The starting design was a 68-residue helical minibinder directed against a hydrogenase maturation protease from a Chloroflexota bacterium.

Target sequence (possibly a single domain): MDSARERQEVHSEARALIIGYGNISRRDDSVAMHIIRRLRDRLGMPEWQGESEPNETDENPATIFLHQLAPELAEGIAHYDLVVFVDAHVEGVGWEPVHRQEITPAYRANMVTHHLKPDSVLAFCRSLYGRCPKGYIVSVLGHDFDFGEELSPATSALADEAVEGLVDLLRTEGIGANG

Starting design: SAEAQAQLYRDYFRLYAGHARLTPAQTQEVIDLFEKYKDKIPIRDAANIALRRLKEIAARNREARARQ

Predicted structure:
């Protein structure tokens, strides 16, 4: 008798994927990379190289960084319970400097966009696989988008705030180690 | 609706094909495969057939580029 299904039940705990995206050569547009590194440090996780695919099966949350969202991601998120999209925003969008929003699958017909949005990724996932994870966006106001890798001081401070918000969100959603 | 769902799949294939650098002809092959089956079998199954073909084409294109 094969007990493979019993070994599969080790994955019954809620699983999260943190997806940061942005341009690492454009200062504050890379804030998601910094947020994830700081989040991982805050959670005691191993050093991270900004990989675009999950490193290990045991990390929870798993973390990846992408230059931009890609349609393959719809498949990559299908087995998670929670996905958090992390990026930067600009002045004028009407959001607070640290913005958190639960999102649901949403797709507009005849879309001819070169810009894949988080809610569209969830919609593709649900359509292809009959389910999708619970989703959030966390966005931080960028102040300097010139060439460079370092965050402006203002955006760095917002990144620290976002990290604490992510810790709280993960706790609320039941993500993490025992207790 | 069924029509909205079919359009969602077509848009997904065009986005994926663009990202995976399929040519227009290769992209149309994937779309045509989806259209061939979408009214003959469950639409999600038709979509997955087309997606599998798309991934095969993308892999071949990556190998061809790597040999240059």
């Amino acid at each position: 008798m094969d007990s493979a299904r019993e070994r599969q039940e080790v994955h019954s705990e809620a699983r999260a994927l943190i997806i940061g995206y942005g341009n690492i050569s454009r200062r504050d547009d890379s804030v998601a990379m910094h947020i994830i590194r700081r989040l991982r440090d805050r959670l005691g996780m191993p050093e991270w190289q900004g990989e675009s695919e999950p490193n290990e099966t045991d990390e929870n949350p798993a973390t990846i960084f992408l230059h931009q969202l890609a349609p393959e991601l719809a498949e990559g998120i299908a087995h998670y319970d929670l996905v958090v999209f992390v990026d930067a925003h600009v002045e004028g969008v009407g959001w607070e400097p640290v913005h958190r929003q639960e999102i649901t699958p949403a797709y507009r017909a005849n879309m001819v966009t070169h810009h894949l949005k988080p809610d569209s990724v969830l919609a593709f996932c649900r359509s292809l696989y009959g389910r999708c994870p619970k989703g959030y966006i966390v966005s931080v106001l960028g102040h300097d988008f010139d060439f460079g890798e370092e965050l402006s001081p203002a955006t760095s401070a917002l990144a620290d705030e976002a990290v604490e918000g992510l810790v709280d969100l993960l706790r609320t959603e039941g993500i993490g180690a025992n207790g | 609706s069924a029509e909205a769902q079919a359009q969602l799949y077509r848009d997904y294939f065009r986005l994926y094909a663009g990202h995976a650098r399929l040519t227009p002809a290769q992209t149309q092959e994937v779309i045509d495969l989806f259209e061939k089956y979408k009214d003959k079998i469950p639409i999600r199954d038709a979509a997955n057939i087309a997606l599998r073909r798309l991934k095969e084409i993308a892999a071949r294109n990556r190998e061809a580029r790597a040999r240059q």

All structures and binding changes described here were computational predictions, unconfirmed by measurement.

The binder met the target through helices 1 and 3. On helix 1, L8, Y9, Y12 and L15 covered a largely nonpolar target patch formed by P71, Y107, L116, F124, S127 and L128, while Y16 and H19 lay against target P71 and E72. Binder Y9, D11, Y12 and H19 also made hydrogen bonds. On helix 3, R44 hydrogen-bonded to the backbone of target S127, and K55 formed a salt bridge with target E75. Each mutant was built from and compared with the incumbent, the best design up to that point.

## Mutant 1: Y16F, K55N

Engineered into the starting design, Y16F and K55N were predicted to loosen binding greatly. Binder Y16 had rested on target P71 and E72, and K55 had paired with target E75. The substitutions removed a hydroxyl and a positive charge beside these glutamates, a plausible cost, but the mutant could not be placed reliably enough to read its contacts. Both were discarded.

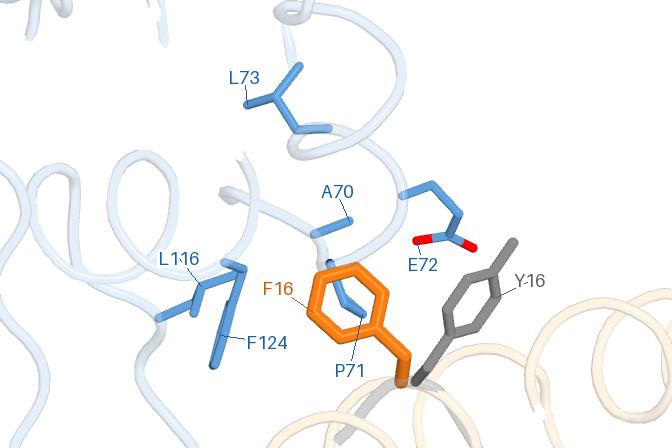
Y16F overlaid on the earlier pose near target P71 and E72, with the old side chain gray, the new one orange and target residues blue. Throughout, dashed lines are the polar contacts of just the one model drawn; the text follows the consensus of the predictions, so the two can differ.

## Mutant 2: A2P, N48H

The predicted binding outcome for A2P with N48H was a gain. On binder helix 3, N48 had only grazed target L128, whereas H48 hydrogen-bonded to its backbone and packed against L128 and Y129, as a flat, polar ring can. Binder Y16 also gained a hydrogen bond to target E75. Position 2 made no lasting contact, so the histidine was the likelier contributor, although it was not tested alone. This mutant became the incumbent.

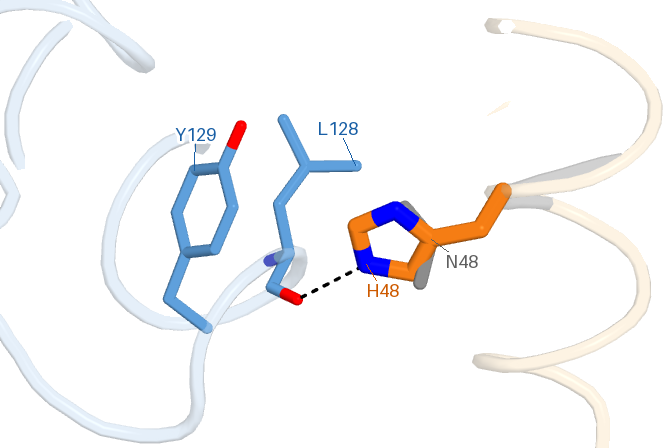
N48H beside target L128 and Y129.

## Mutant 3: Y9E, L51K

Y9E with L51K was predicted to disfavor complex formation, and strongly. Binder E9 kept a hydrogen bond to target S127 but lost the tyrosine's backbone bond and its packing on S127 and L128. On helix 3, K51 replaced a marginal contact with a salt bridge to target E75, while binder Y16 lost its bond to that glutamate. The new ion pair apparently could not offset these losses, and the incumbent stood.

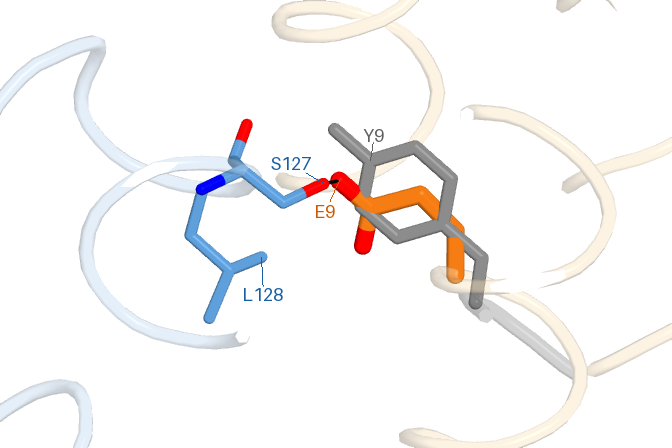
Y9E beside target S127 and L128.

## Mutant 4: A20S, D45E

Per the model, A20S and D45E probably boosted affinity. Neither position, on binder helices 1 and 3 respectively, held a steady target contact before or after, so the contacts did not explain the gain. Both substitutions were carried forward.

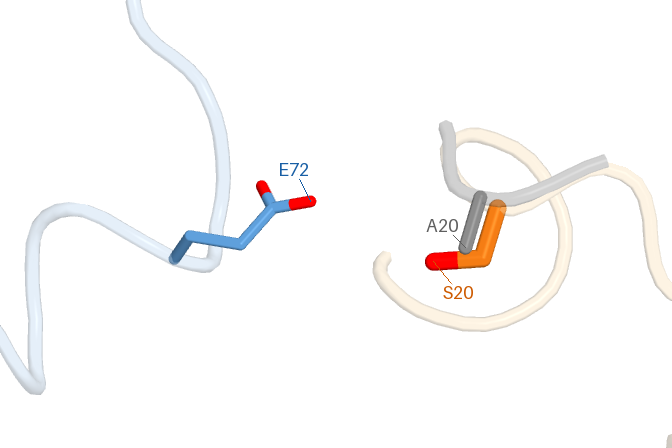
A20S with target E72 nearby.

## Mutant 5: Y16L, R44Q, H48R

The Y16L/R44Q/H48R mutant was predicted to bind less strongly. Binder Q44 preserved the arginine's bond to the target S127 backbone and its packing on L128. L16 still lay on target P71 and E72 but had no hydroxyl for E75, and R48 only brushed target L128, giving up the histidine's backbone bond and Y129 contact. Binder Y9 also lost a bond to target S127. The contacts thus implicated positions 16 and 48 more than 44. None of the substitutions was kept.

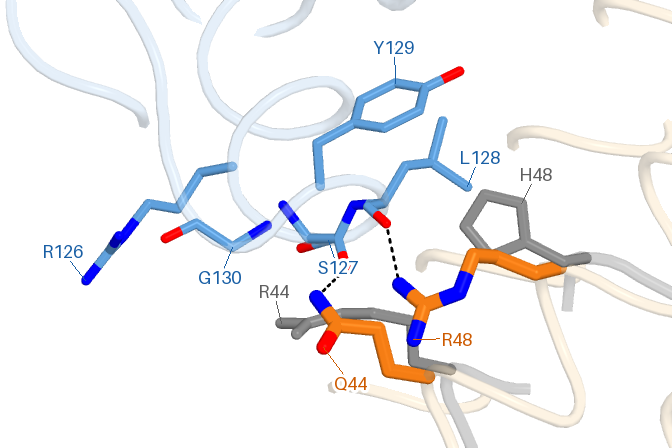
R44Q and H48R along target S127, L128 and Y129.

## Mutant 6: D11F, H19Y

For D11F with H19Y, the computed takeaway was that binding deteriorated. Binder F11 packed on target M111 and F124 but abandoned the aspartate's hydrogen bond to Y107. Y19 stayed on target A70 and P71 without the histidine's bond to E72. Extra nonpolar contact seemed a poor exchange for these polar pairings, and the incumbent was retained.

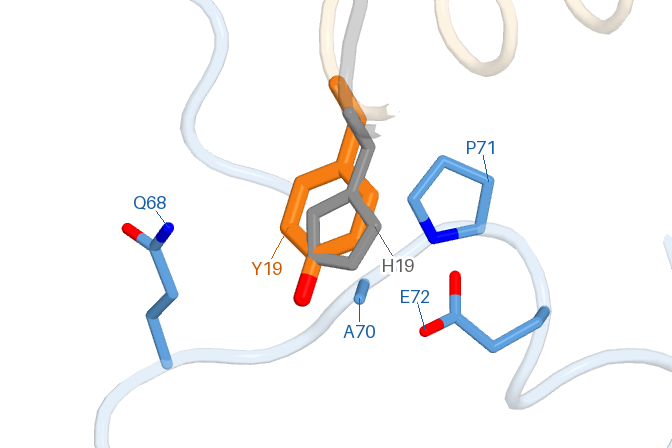
H19Y near target A70, P71 and E72.

## Mutant 7: L8Y, R14F, L51I

Introduced into the incumbent, L8Y, R14F and L51I were predicted to loosen binding sharply. Binder L8 had nestled among target Y107, F124 and S127, but Y8 reached only Y107. Binder D11, Y12 and Y16 each lost contact as well, suggesting that the bulkier ring unsettled helix 1. Position 14 remained off the interface, and I51 packed on target L128. The mutant was set aside.

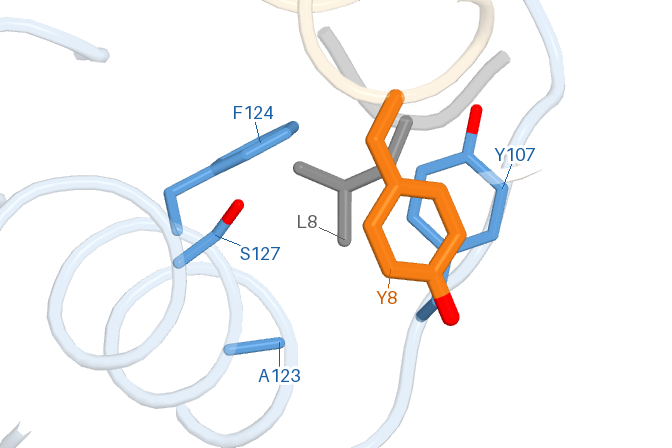
L8Y among target Y107, F124 and S127.

## Mutant 8: D11L, Y12A

The modelled outcome for D11L with Y12A was a large loss of binding. No trustworthy pose emerged. Binder Y12 had spanned target P71, A74, F124 and L128 and bonded to the P71 backbone, so alanine would be expected to leave a central cavity. Leucine at 11 could not reproduce the aspartate's bond to target Y107 either. Neither substitution was adopted.

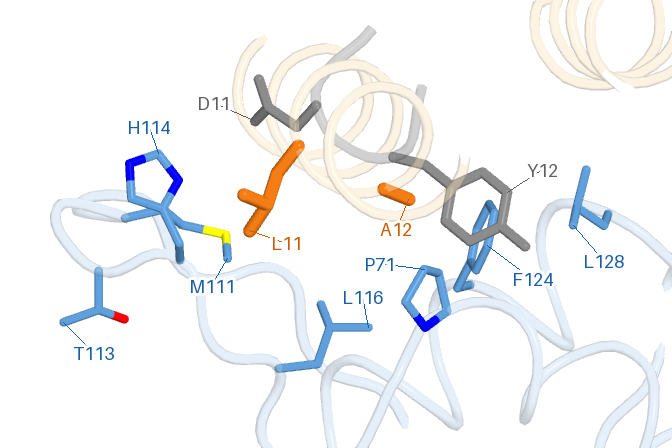
Y12A and D11L near target P71, M111, F124 and L128.

## Mutant 9: R44A, H48G

R44A with H48G was expected to disfavor complex formation by a wide margin. Binder A44 scarcely reached target S127 and G48 made no stable contact, so helix 3 lost its hold on the backbone of target S127 and L128. Glycine may also have weakened the helix itself. The incumbent was unchanged.

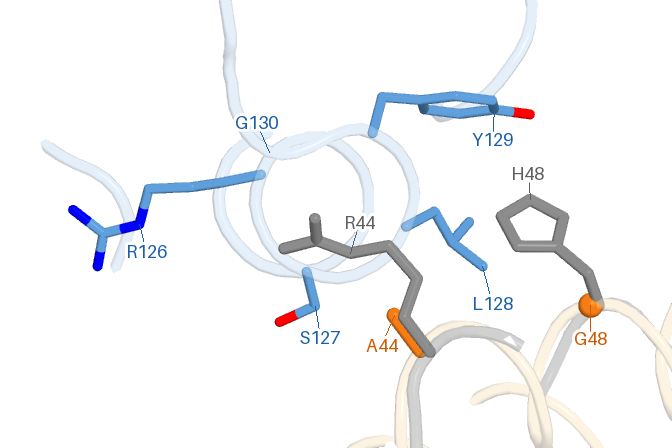
R44A and H48G facing target S127, L128 and Y129.

## Mutant 10: L8Y, L51K

According to the model, L8Y and L51K probably lowered affinity substantially. The mutant had no dependable pose, leaving its contacts unknown. Binder L8 had been well packed and L51 peripheral, which hinted at position 8, but each substitution had already appeared in a mutant predicted to be weaker. Both were dropped.

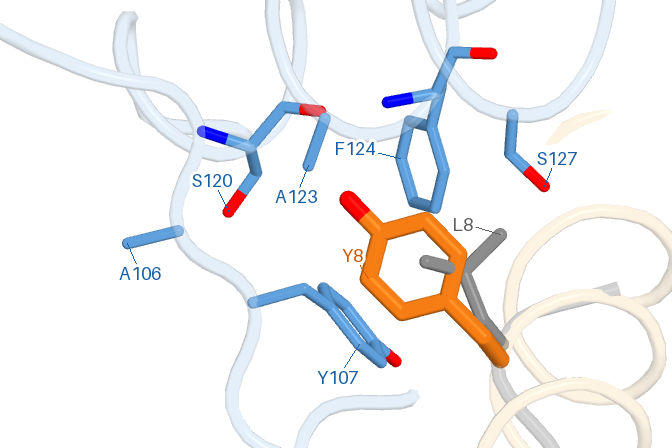
L8Y overlaid on the earlier pose near target Y107, F124 and S127.

## Mutant 11: L8Y, L15V

The L8Y/L15V mutant was computed to bind far less strongly. Binder Y8 again touched only target Y107. The shorter V15 kept target P71 but exchanged F124 for M111, V112 and L116, while binder Y9 came away from target L128 and Y12 from A74. Helix 1 appeared to sit less well on the patch, and the incumbent remained.

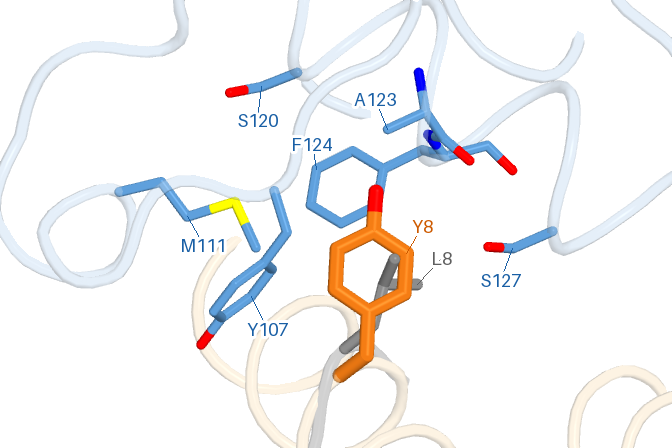
L8Y near target Y107, M111, F124 and S127.

## Mutant 12: K36E, I41V, R60E

The takeaway for K36E, I41V and R60E was that predicted binding improved. These binder positions, in helix 2, a loop and helix 3 respectively, had no persistent target contact in either design. The binder became more negative, and an effect through charge or folding was possible, but the contacts offered no explanation. This mutant became the incumbent.

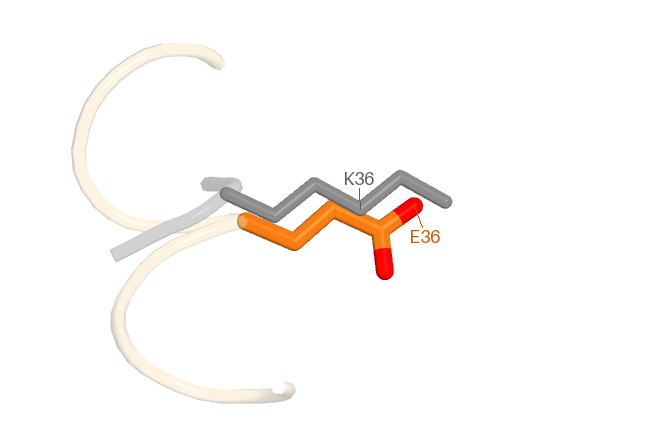
K36E, with no target residue close enough to be drawn.

## Mutant 13: Y12N, L15M

Built into the incumbent, Y12N and L15M were predicted to loosen binding markedly. Binder M15 matched the leucine's packing on target P71 and L116. N12, however, retained only target F124, losing P71, A74, L128 and the backbone bond. A small amide presumably could not fill the space left by the ring. The mutant was rejected.

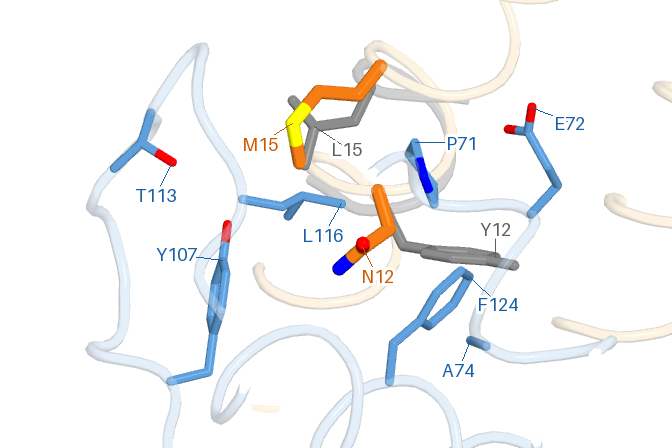
Y12N and L15M near target P71, A74, L116 and F124.

## Mutant 14: Y9H, Y12F, K55I

The computed binding outcome for Y9H, Y12F and K55I was a heavy loss. Binder F12 kept the tyrosine's packing but lacked the hydroxyl to bond with the target P71 backbone. H9 still bonded to target S127 but lost the bond to its backbone and the L128 contact, and I55 could form no salt bridge with target E75. Shape alone seemed insufficient, although the cost could not be apportioned. The incumbent stood.

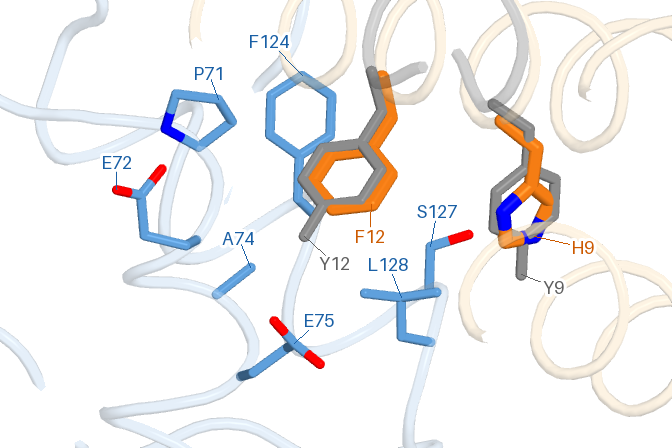
Y12F and Y9H against target P71, F124, S127 and L128.

## Mutant 15: L8Y, R44H

L8Y with R44H was predicted to work strongly against complex formation. Binder Y8 once more lost target F124 and S127. H44, shorter and more rigid than arginine, only skimmed target S127, with neither the backbone bond nor the L128 packing. Both helices thus appeared to slacken around the same serine, and neither substitution was kept.

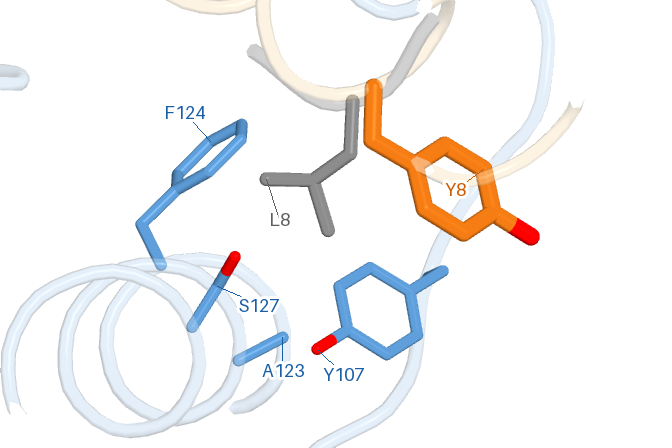
L8Y beside target Y107, A123, F124 and S127.

## Mutant 16: R44L, H48V

In the model, R44L and H48V probably lowered affinity considerably. Binder L44 still packed on target L128, but V48 had no steady contact. Neither side chain could donate a hydrogen bond, which suggested that this stretch of exposed target backbone called for polar partners. The incumbent was retained.

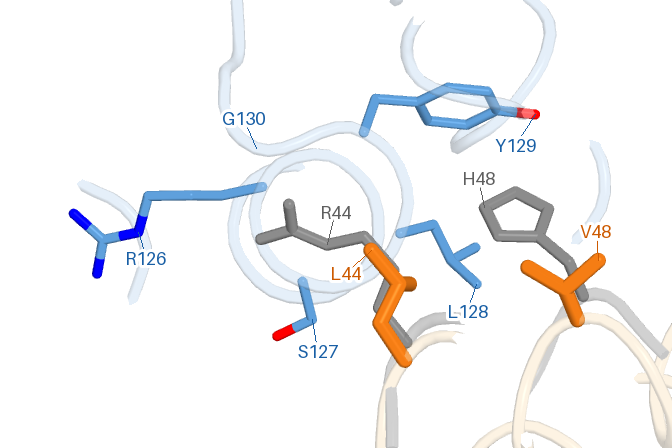
R44L and H48V opposite target S127, L128 and Y129.

## Mutant 17: Q5L, L15F, L51R

The Q5L/L15F/L51R mutant was predicted to bind much less strongly. On binder helix 1, L5 lost the glutamine's hydrogen bond to target S127, while F15 extended its packing to target Y107, T113 and F124. Binder R51 gained a salt bridge with target E75. However, binder Y12 lost its bond to the target P71 backbone and Y16 its bond to E75, possibly through crowding by the larger newcomers. The substitutions were discarded.

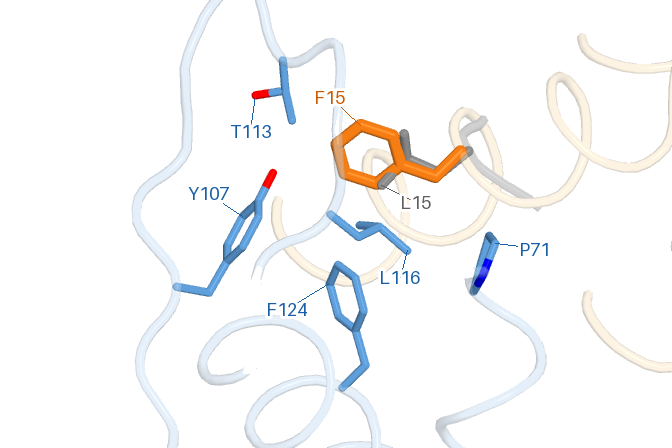
L15F among target P71, Y107, T113, L116 and F124.

## Final design and target preferences

The best design was mutant 12, which carried A2P, A20S, K36E, I41V, D45E, N48H and R60E. It had a confidently modelled interface and was predicted to bind far better than the start.

Final sequence: SPEAQAQLYRDYFRLYAGHSRLTPAQTQEVIDLFEEYKDKVPIREAAHIALRRLKEIAAENREARARQ

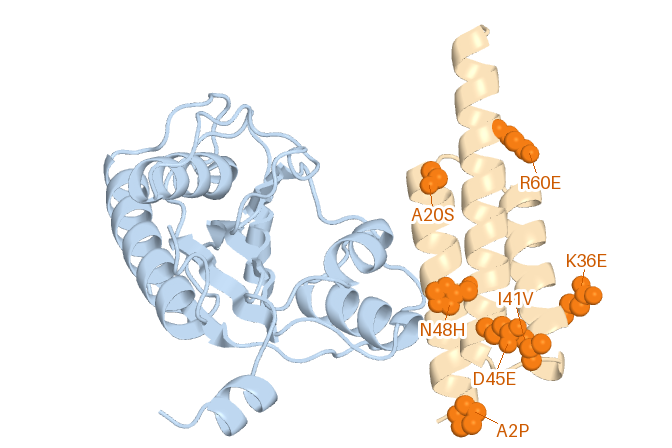
The final complex, with the target pale blue, the binder pale orange and side chains differing from the start as orange spheres.

Because substitutions were always combined, preferences at single positions were inferences. On binder helix 1, the predictions favored leucines at 8 and 15 against the nonpolar patch, and tyrosines at 9, 12 and 16, each combining ring packing with hydrogen bonding to target S127, P71 and E75 respectively. Binder Q5, D11 and H19 supplied polar partners for target S127, Y107 and E72. On helix 3, the predictions favored a long hydrogen-bond donor at 44 and histidine at 48 for the backbone of target S127 and L128, with lysine at 55 for target E75.

They disfavored tyrosine at 8, small side chains at 12, and nonpolar replacements for hydrogen-bonding residues. Mutants with a positive charge at 51 were also predicted to bind far worse, even when it paired with target E75.